Substitutions in an antibody Fv against a Thoeris anti-defense 2-like protein

The target is the Thoeris anti-defense 2-like domain-containing protein from Eubacterium.

Target sequence (residues named without a prefix): MNIQEATKASIETGKLMVRKDDPFNRKGISEIRINPTDGPDCCVIHVVKNGKEVRRQRCWNPQAADLVSEEWILVD

Starting Fv (H: for heavy, L: for light, each chain numbered sequentially): VH: QVQLQESGPGLVKPSETLSLTCAVSGYPILKLLVLGWIRQPPGKGLEWIGSIFFMGSTSYNPSLKSRVTISVDTSKNQFSLKLSSVTAADTAVYYCAGDDFEDDTKMNWGQGTLVTVSS VL: QSVLTQPPSVSAAPGQKVTISCSGSSSDGFRFYVSWYQQLPGTAPKLLIYDDDKRDSGIPDRFSGSKSGTSATLGITGLQTGDEADYYCGTYAKDNAWVFGGGTKLEIK

The predicted pose of the binder on its target:
């Protein structure tokens, strides 16, 4: 999915977005997940390791590669 | 393994700006998730100053946020701390720290540098 | 910010065991991973345990960590006089705030 499709699907399902080709997704250990909210926290970043959330930060700063990617999927 | 080294003046006058640099070796800083600063006043515990999360925002300790700036120089593989309007209460050992490349739950620390605020 | 609570001090004789507790709030303190640091007098903190229970490279297996609910524990067996130090727990809170306990002084008899 592109980012527009993934964002709509994330809002509809409550699932988080993952860009499969994100360079920070290291060796299947850490995964960057995005919650696209309209609230004051903006889009929230969740960093997940082995199913456990290790970091959370509000106000995601997307790069151009994030915006143009067609490799977005949803995850629980 | 990522290695970190603090540098800067060991003595700063009251009301001036404390300025420190952390040189990062062994890995590009843009590929690390979080970098930050911690301090320890003599005989006291560890105090978080602030952190940079590159895909997010810089976070600061609320008690310090009005006086703190953390910045990055990717061409030098360095990041810095500026703390303005210092007083004797800012005397501490200052540590830089950052994520390990292989494990985001592991933090690597610099050796620390003592900064004394004195007239 | 979140607060991690540690006893101010513990003591034991050489060769004995000790545990050092670290307690957080249910909402913030241990949502994420717990680390343990040793600080010998006049030195920087040294990582002992990360990711709740994993020893850093070169740390002897007489150091152990565990976490359950809002409580974490550092265990040290076979105490040596060189273990006399301050011990800190630490964790990450939301927005990558780093949170530390107040420290525990280990005194060897």
């Amino acid at each position: 999915m592109n980012i527009q499709e993934a964002t709509k699907a994330s809002i509809e399902t409550g699932k988080l977005m993952v860009r499969k080709d994100d360079p920070f997704n290291r060796k299947g250990i850490s995964e960057i997940r995005i919650n696209p909210t309209d609230g004051p926290d903006c889009c929230v970043i969740h960093v997940v390791k082995n199913g456990k959330e290790v970091r959370r930060q509000r106000c995601w700063n997307p790069q151009a590669a994030d915006l143009v990617s067609e490799e977005w999927i949803l995850v629980d | 393994q990522v290695q970190l080294q603090e540098s800067g003046p060991g003595l700063v006058k009251p009301s001036e700006t404390l300025s420190l640099t952390c040189a990062v070796s062994g890995y590009p800083i843009l590929k690390l998730l979080v970098l930050g600063w911690i301090r320890q006043p003599p005989g006291k515990g560890l105090e978080w100053i602030g952190s940079i999360f590159f895909m997010g925002s810089t976070s600061y300790n609320p008690s310090l946020k009005s006086r703190v700036t953390i910045s990055v120089d990717t061409s030098k593989n360095q990041f810095s701390l500026k703390l303005s309007s210092v007083t004797a209460a800012d005397t501490a050992v200052y540590y830089c720290a950052g994520d390990d490349f292989e494990d985001d739950t592991k933090m690597n620390w610099g050796q620390g540098t003592l900064v004394t605020v004195s007239s | 910010q979140s607060v991690l609570t540690q006893p101010p001090s513990v003591s034991a004789a050489p060769g004995q065991k000790v545990t050092i507790s670290c307690s957080g709030s249910s909402s913030d303190g241990f949502r994420f991973y717990v680390s343990w640091y040793q600080q010998l007098p006049g030195t920087a903190p040294k990582l002992l345990i990360y990711d709740d229970d994993k020893r850093d490279s070169g740390i002897p297996d007489r150091f152990s960590g565990s976490k359950s609910g809002t409580s974490a524990t550092l265990g040290i067996t076979g105490l040596q006089t060189g273990d006399e130090a301050d011990y800190y727990c630490g964790t990450y809170a939301k927005d990558n705030a780093w949170v530390f306990g107040g420290g525990t002084k280990l005194e060897i008899k």

All structures and outcomes here are a structural model's predictions, plausible but never measured.

Mutant 1. The substitutions are H:Asp99Thr, H:Phe101Tyr and L:Lys54Leu. Initially, H:Asp99 forms a salt bridge with Arg55, H:Phe101 makes a backbone hydrogen bond with Arg26, and L:Lys54 sits near the like-charged Lys49. The modelled interaction gets weaker, so the starting design remains the parent sequence. The mutant cannot be placed reliably, leaving the loss of an acid facing Arg55 as only a possible cause.

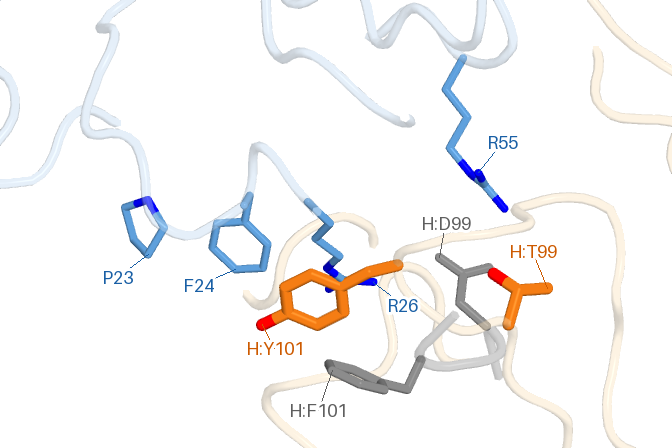
H:Phe101Tyr and H:Asp99Thr overlaid on the parent pose near Arg26 and Arg55, with old side chains gray, new ones orange and target residues blue. In every panel, a dashed line is a polar contact in that particular model; the description keeps to bonds found in a majority of the models.

Mutant 2. This combines H:Asp104Ser, L:Tyr33Phe and L:Asp95Tyr. H:Asp104 pairs with Arg26 and hydrogen-bonds to Ser30, L:Tyr33 rests on Lys52 and Val54, and L:Asp95 bonds to the backbones of Arg56 and Arg58. The combination is computed to be unfavorable and is dropped. Its pose is uncertain, but removing two acids may reduce attraction to this basic surface.

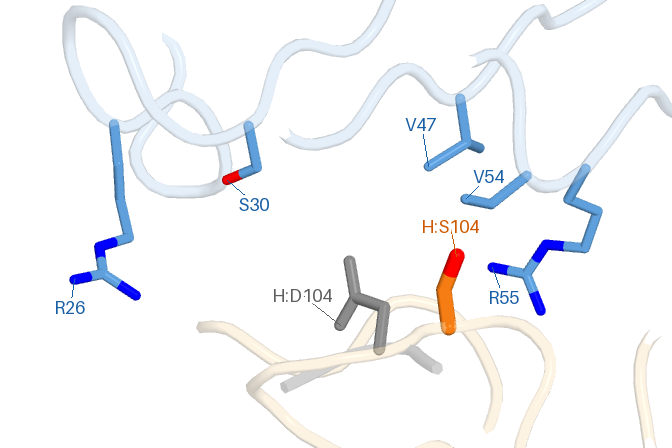
H:Asp104Ser with Arg26, Ser30 and Arg55.

Mutant 3. H:Leu33Trp, H:Thr105Tyr and L:Asp52Tyr introduce aromatic rings. H:Leu33 lies against Phe24 and Val47, H:Thr105 contacts Lys49 and Val54, and L:Asp52 pairs with Lys52. By the model, this mutant is less likely to bind, and the parent sequence stays. No dependable pose emerges; crowding or the missing charge could be responsible.

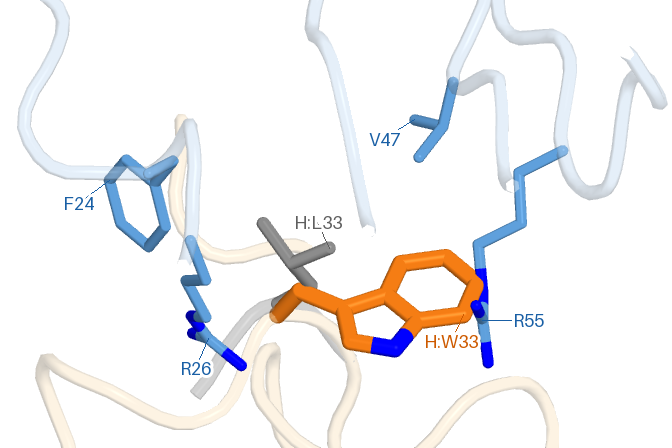
H:Leu33Trp overlaid on the parent pose beside Phe24 and Val47.

Mutant 4. H:Gly56Arg and H:Ser57Asn alter neighbors in CDR-H2. The glycine makes a backbone hydrogen bond with Asn61, and the serine hydrogen-bonds to Gln57. The modelled interaction gets much stronger, and this becomes the parent sequence. H:Arg56 forms salt bridges with Asp22 and Asp66, hydrogen-bonds to Gln63 and lies along Trp60 and Asn61. H:Asn57 bonds to the backbones of Cys59 and Asn61. Reaching both acids probably outweighs repulsion from nearby Arg19, while the asparagine amide may anchor the loop. Their separate contributions are unknown.

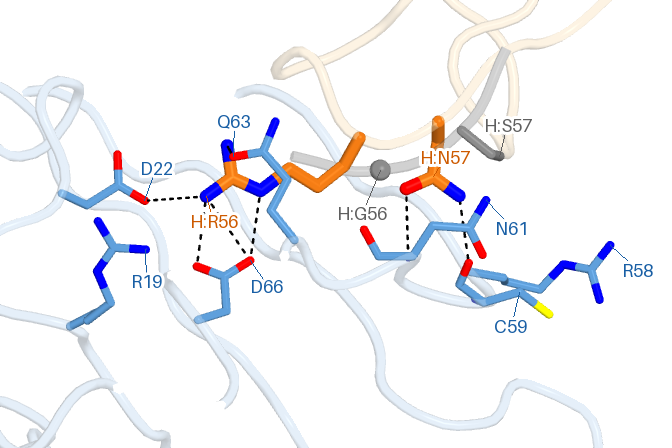
H:Gly56Arg and H:Ser57Asn near Asp22, Cys59, Asn61 and Asp66, with the old binder overlaid on the new pose.

Mutant 5. H:Phe54Gln accompanies L:Phe32Ile and L:Tyr33Phe. H:Phe54 covers Asp22, Phe24, Ile32 and Ile45, while the two CDR-L1 rings span Lys52 through Arg56. The mutant is expected to be a weaker binder and is set aside. H:Gln54 hydrogen-bonds to Asp22 and still meets Ile32, but L:Ile32 has no lasting contact and L:Phe33 only grazes the target. Reduced nonpolar packing on both chains is a plausible cause.

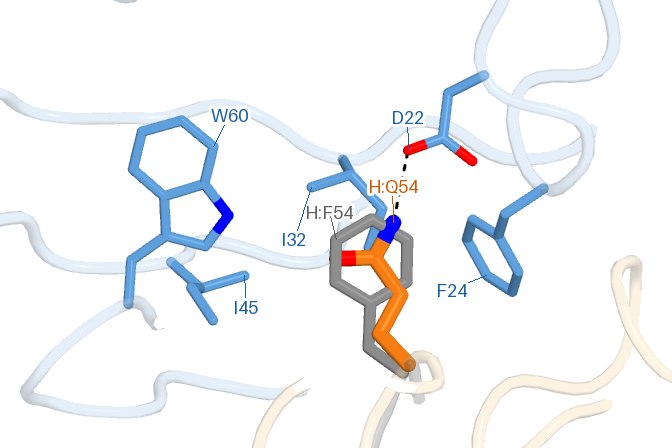
H:Phe54Gln with Asp22, Phe24, Ile32 and Ile45.

Mutant 6. The substitutions are H:Leu32Phe, H:Arg56His and H:Asn57Ala. H:Leu32 brushes Phe24, H:Arg56 bridges Asp22 and Asp66, and H:Asn57 holds the backbones of Cys59 and Asn61. Binding is far less likely, by the model, and none is kept. H:Phe32 remains marginal, H:His56 contacts only Trp60, and H:Ala57 scarcely reaches Gln57. Histidine is shorter than arginine and mostly neutral, and alanine has no side-chain amide, so the loss probably reflects a dismantled polar network.

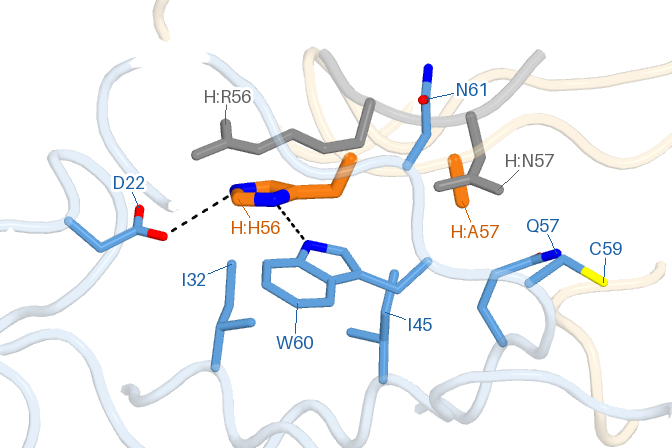
H:Arg56His and H:Asn57Ala with Asp22, Gln57, Trp60 and Asn61.

Mutant 7. L:Phe32Tyr and L:Tyr33Leu change CDR-L1, where the phenylalanine lies along Glu53 through Arg56 and the tyrosine meets Lys52 and Val54. The modelled interaction is about unchanged, and the parent sequence stands. L:Tyr32 makes only glancing contacts, while L:Leu33 keeps Val54. This edge of the interface seems to tolerate looser packing.

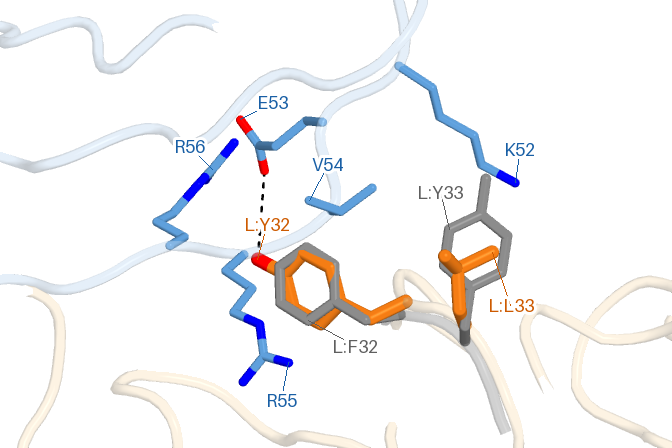
L:Phe32Tyr and L:Tyr33Leu along the strand from Lys52 to Arg56.

Mutant 8. H:Phe53Leu is paired with H:Asp104Pro. H:Phe53 touches Ile45, Val47, Arg55 and Gln57; H:Asp104, in CDR-H3, now makes only a backbone hydrogen bond with Lys49. The pair is computed to be favorable and is carried forward. H:Leu53 keeps Ile45 and Val47, and H:Pro104 settles against Ile29 and Lys49, although H:Asp99 loses its bridge to Arg55. Leucine may suit the aliphatic patch, and proline may stiffen the loop while adding nonpolar contact.

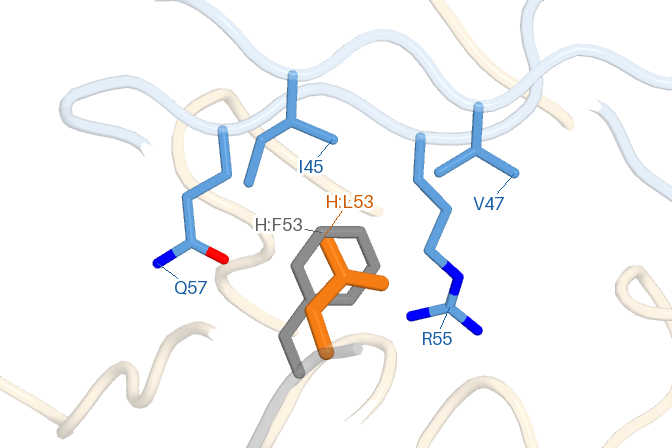
H:Phe53Leu with Ile45, Val47, Arg55 and Gln57.

Mutant 9. This carries H:Leu32Ile and H:Arg56Tyr. The leucine hardly reaches Phe24, whereas the arginine engages Asp22, Asp66, Asn61 and Gln63. A much weaker binder is expected, so the parent sequence is retained. H:Ile32 has no stable contact. H:Tyr56 keeps a backbone bond with Asn61 and leans on Gln63, but cannot form salt bridges. As in mutant 6, the missing positive charge is the likeliest cause, though H:Leu32 changes both times.

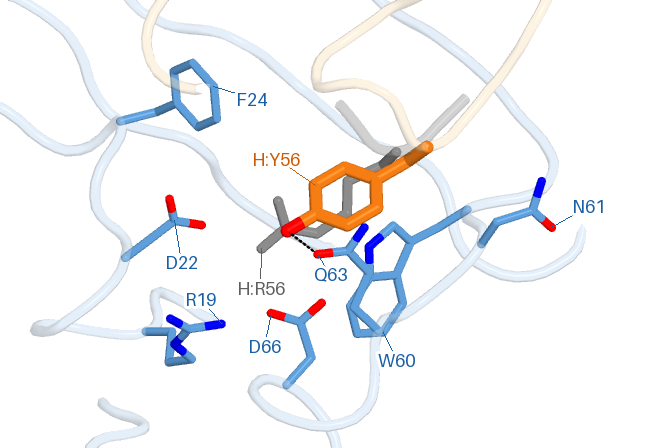
H:Arg56Tyr with Asp22, Asn61, Gln63 and Asp66.

Mutant 10. H:Lys31Leu, H:Phe101Leu and L:Lys94Asp come together. H:Lys31 has a backbone hydrogen bond with Arg26, H:Phe101 rests on that same arginine, and L:Lys94 skims the target's Arg56. The model makes this mutant more likely to bind, and all three enter the parent sequence. H:Leu31 keeps its bond and adds packing against Pro23, H:Leu101 makes only light contact, and L:Asp94 forms a salt bridge with Arg56. The charge reversal in CDR-L3 and the added packing could both contribute.

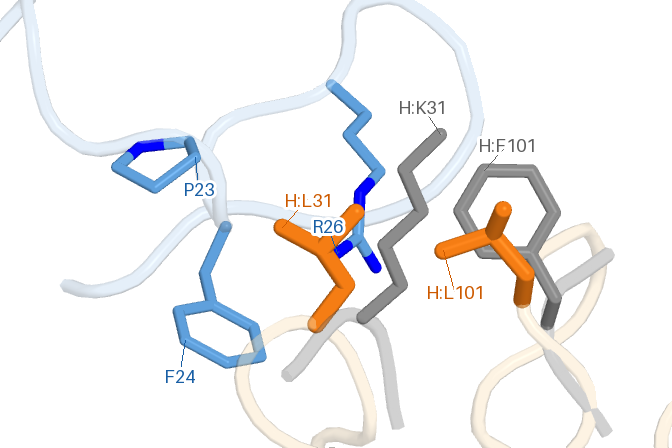
H:Lys31Leu and H:Phe101Leu with Pro23, Phe24 and Arg26.

Mutant 11. The substitutions are H:Leu33Phe and L:Asp95Trp. H:Leu33 sits on Phe24 and Val47; L:Asp95 bonds to the backbones of Arg56 and Arg58 and pairs with the latter's charge. The modelled interaction gets much weaker, and both are discarded. H:Phe33 keeps the same partners. L:Trp95 spreads over Asp41 and Arg56 through Arg58, trading the aspartate's bonds for a backbone bond with Gln57. Broad packing probably cannot replace those polar contacts, though the larger H:Phe33 may also cost something.

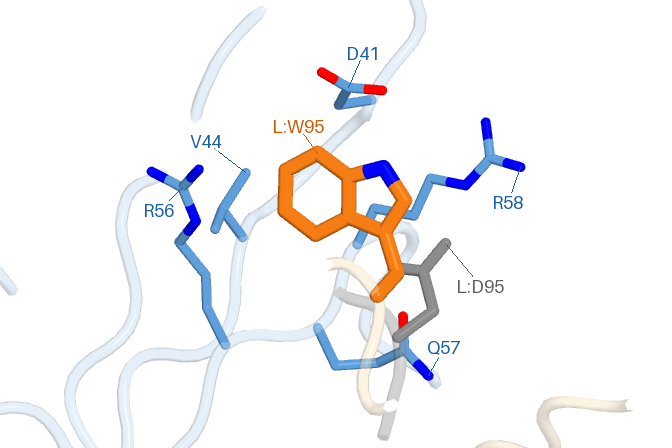
L:Asp95Trp with Asp41, Arg56, Gln57 and Arg58.

Mutant 12. H:Leu30Arg, H:Met55Val and H:Thr105Ser alter each heavy-chain CDR. H:Leu30 grazes Phe24, H:Met55 has a backbone bond with Gln63, and H:Thr105 hydrogen-bonds to Lys49 while touching Val54. The set is computed to be strongly unfavorable and is not adopted. H:Arg30 stays peripheral, H:Val55 loses steady contact, and H:Ser105 only brushes Lys49. Packing by H:Leu31 and H:Leu33 also diminishes, so several losses may add up, perhaps compounded by extra positive charge.

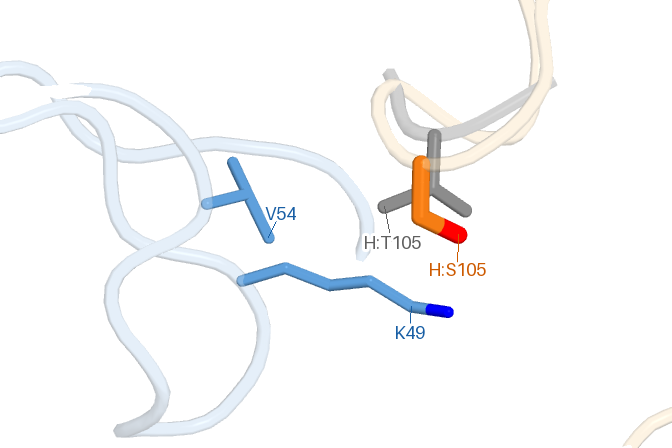
H:Thr105Ser with Lys49 and Val54.

Mutant 13. This combines H:Leu33Trp, H:Val34Glu and L:Tyr92Glu. H:Leu33 contacts Phe24 and Val47, and the other two lie against Arg55, the tyrosine also hydrogen-bonding to it. The mutant is expected to be a far weaker binder, leaving the parent sequence in place. Both glutamates form salt bridges with Arg55 and H:Trp33 extends to Arg26 and Ser30, gains that do not explain the result. Elsewhere, H:Leu53 loses Ile45, H:Pro104 loses Ile29 and H:Thr105 loses its bond to Lys49. Tryptophan may displace these loops, and burying two acids together may be costly.

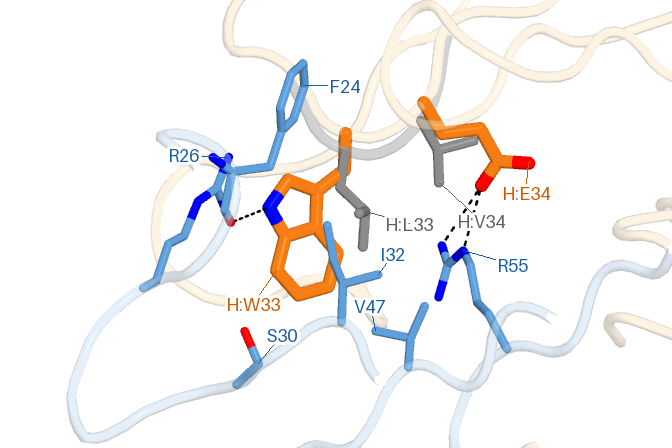
H:Leu33Trp and H:Val34Glu with Phe24, Arg26, Val47 and Arg55.

Mutant 14. The substitutions are H:Leu30Ser, H:Phe54Val and H:Asp99Glu. H:Leu30 skims Phe24, H:Phe54 covers Phe24, Ile32 and Ile45, and H:Asp99 has no steady partner. A stronger binder is expected, and this becomes the parent sequence. H:Ser30 remains marginal, H:Val54 retains Phe24 and Ile32, and H:Glu99 restores the salt bridge with Arg55. Glutamate's extra methylene probably supplies the reach, while the smaller valine may help H:Met55 and H:Leu101 settle onto Phe24.

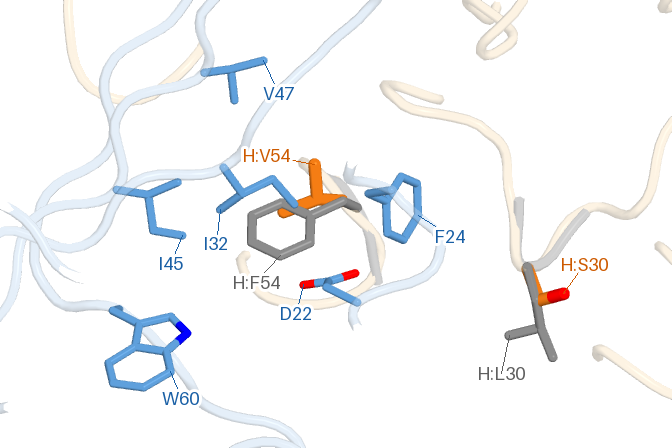
H:Phe54Val and H:Leu30Ser with Phe24, Ile32 and Ile45.

Mutant 15. H:Met55Asn and H:Thr58Leu accompany L:Tyr92Phe. H:Met55 rests on Phe24, H:Thr58 has no lasting contact, and L:Tyr92 lies against Arg55. The modelled interaction gets weaker, and the mutant is dropped. H:Asn55 and H:Leu58 make backbone bonds with Gln63 and Gln57, respectively, and L:Phe92 still meets Arg55. Lost packing may be the reason: methionine's contact with Phe24 disappears, as does that of H:Thr105 with Val54.

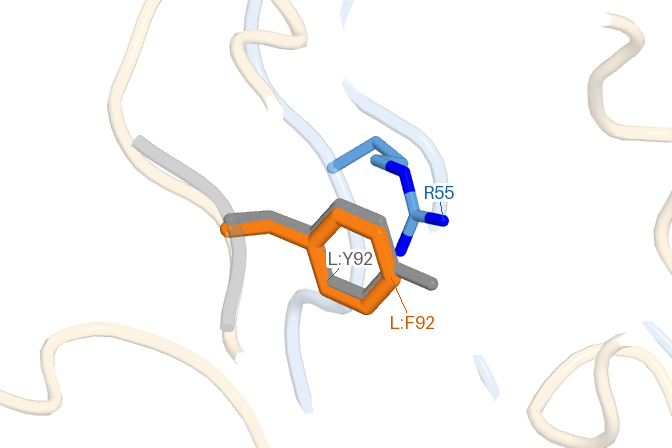
L:Tyr92Phe beside Arg55.

Mutant 14 is the best design overall and is expected to be a much stronger binder than the start. It accumulates the substitutions of mutants 4, 8, 10 and 14.

Final sequence: VH: QVQLQESGPGLVKPSETLSLTCAVSGYPISLLLVLGWIRQPPGKGLEWIGSILVMRNTSYNPSLKSRVTISVDTSKNQFSLKLSSVTAADTAVYYCAGEDLEDPTKMNWGQGTLVTVSS VL: QSVLTQPPSVSAAPGQKVTISCSGSSSDGFRFYVSWYQQLPGTAPKLLIYDDDKRDSGIPDRFSGSKSGTSATLGITGLQTGDEADYYCGTYADDNAWVFGGGTKLEIK

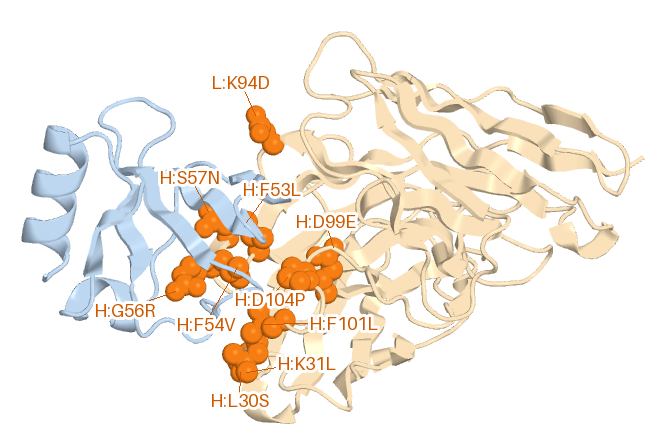
The final complex, with the target pale blue, the binder pale orange and side chains that differ from the start as orange spheres.

Against this target, the predictions most clearly favor a polar anchor in CDR-H2: the long, positive H:Arg56 reaching Asp22 and Asp66, and the amide of H:Asn57 bonding to the target backbone. Beside it, they favor moderately sized nonpolar side chains over Pro23, Phe24, Ile29, Ile32 and Val47, supplied by H:Leu31, H:Leu33, H:Leu53, H:Val54, H:Met55, H:Leu101 and H:Pro104. The target's basic residues are best met by acids: H:Glu99 at Arg55, H:Glu102 at Arg26, H:Asp103 at Lys49, L:Asp51 and L:Asp52 at Lys52, L:Asp94 at Arg56 and L:Asp95 at Arg58. CDR-L1 packing around Val54 allows some variation.

The predictions disfavor neutral replacements for H:Arg56, aromatic rings in place of H:Leu33 or L:Asp95, polar replacements for H:Val54 or H:Met55, and crowding Arg55 with further acids. Mutants that replace H:Thr105 also fare poorly. Because every mutant carries several substitutions, these preferences for single positions remain inferences.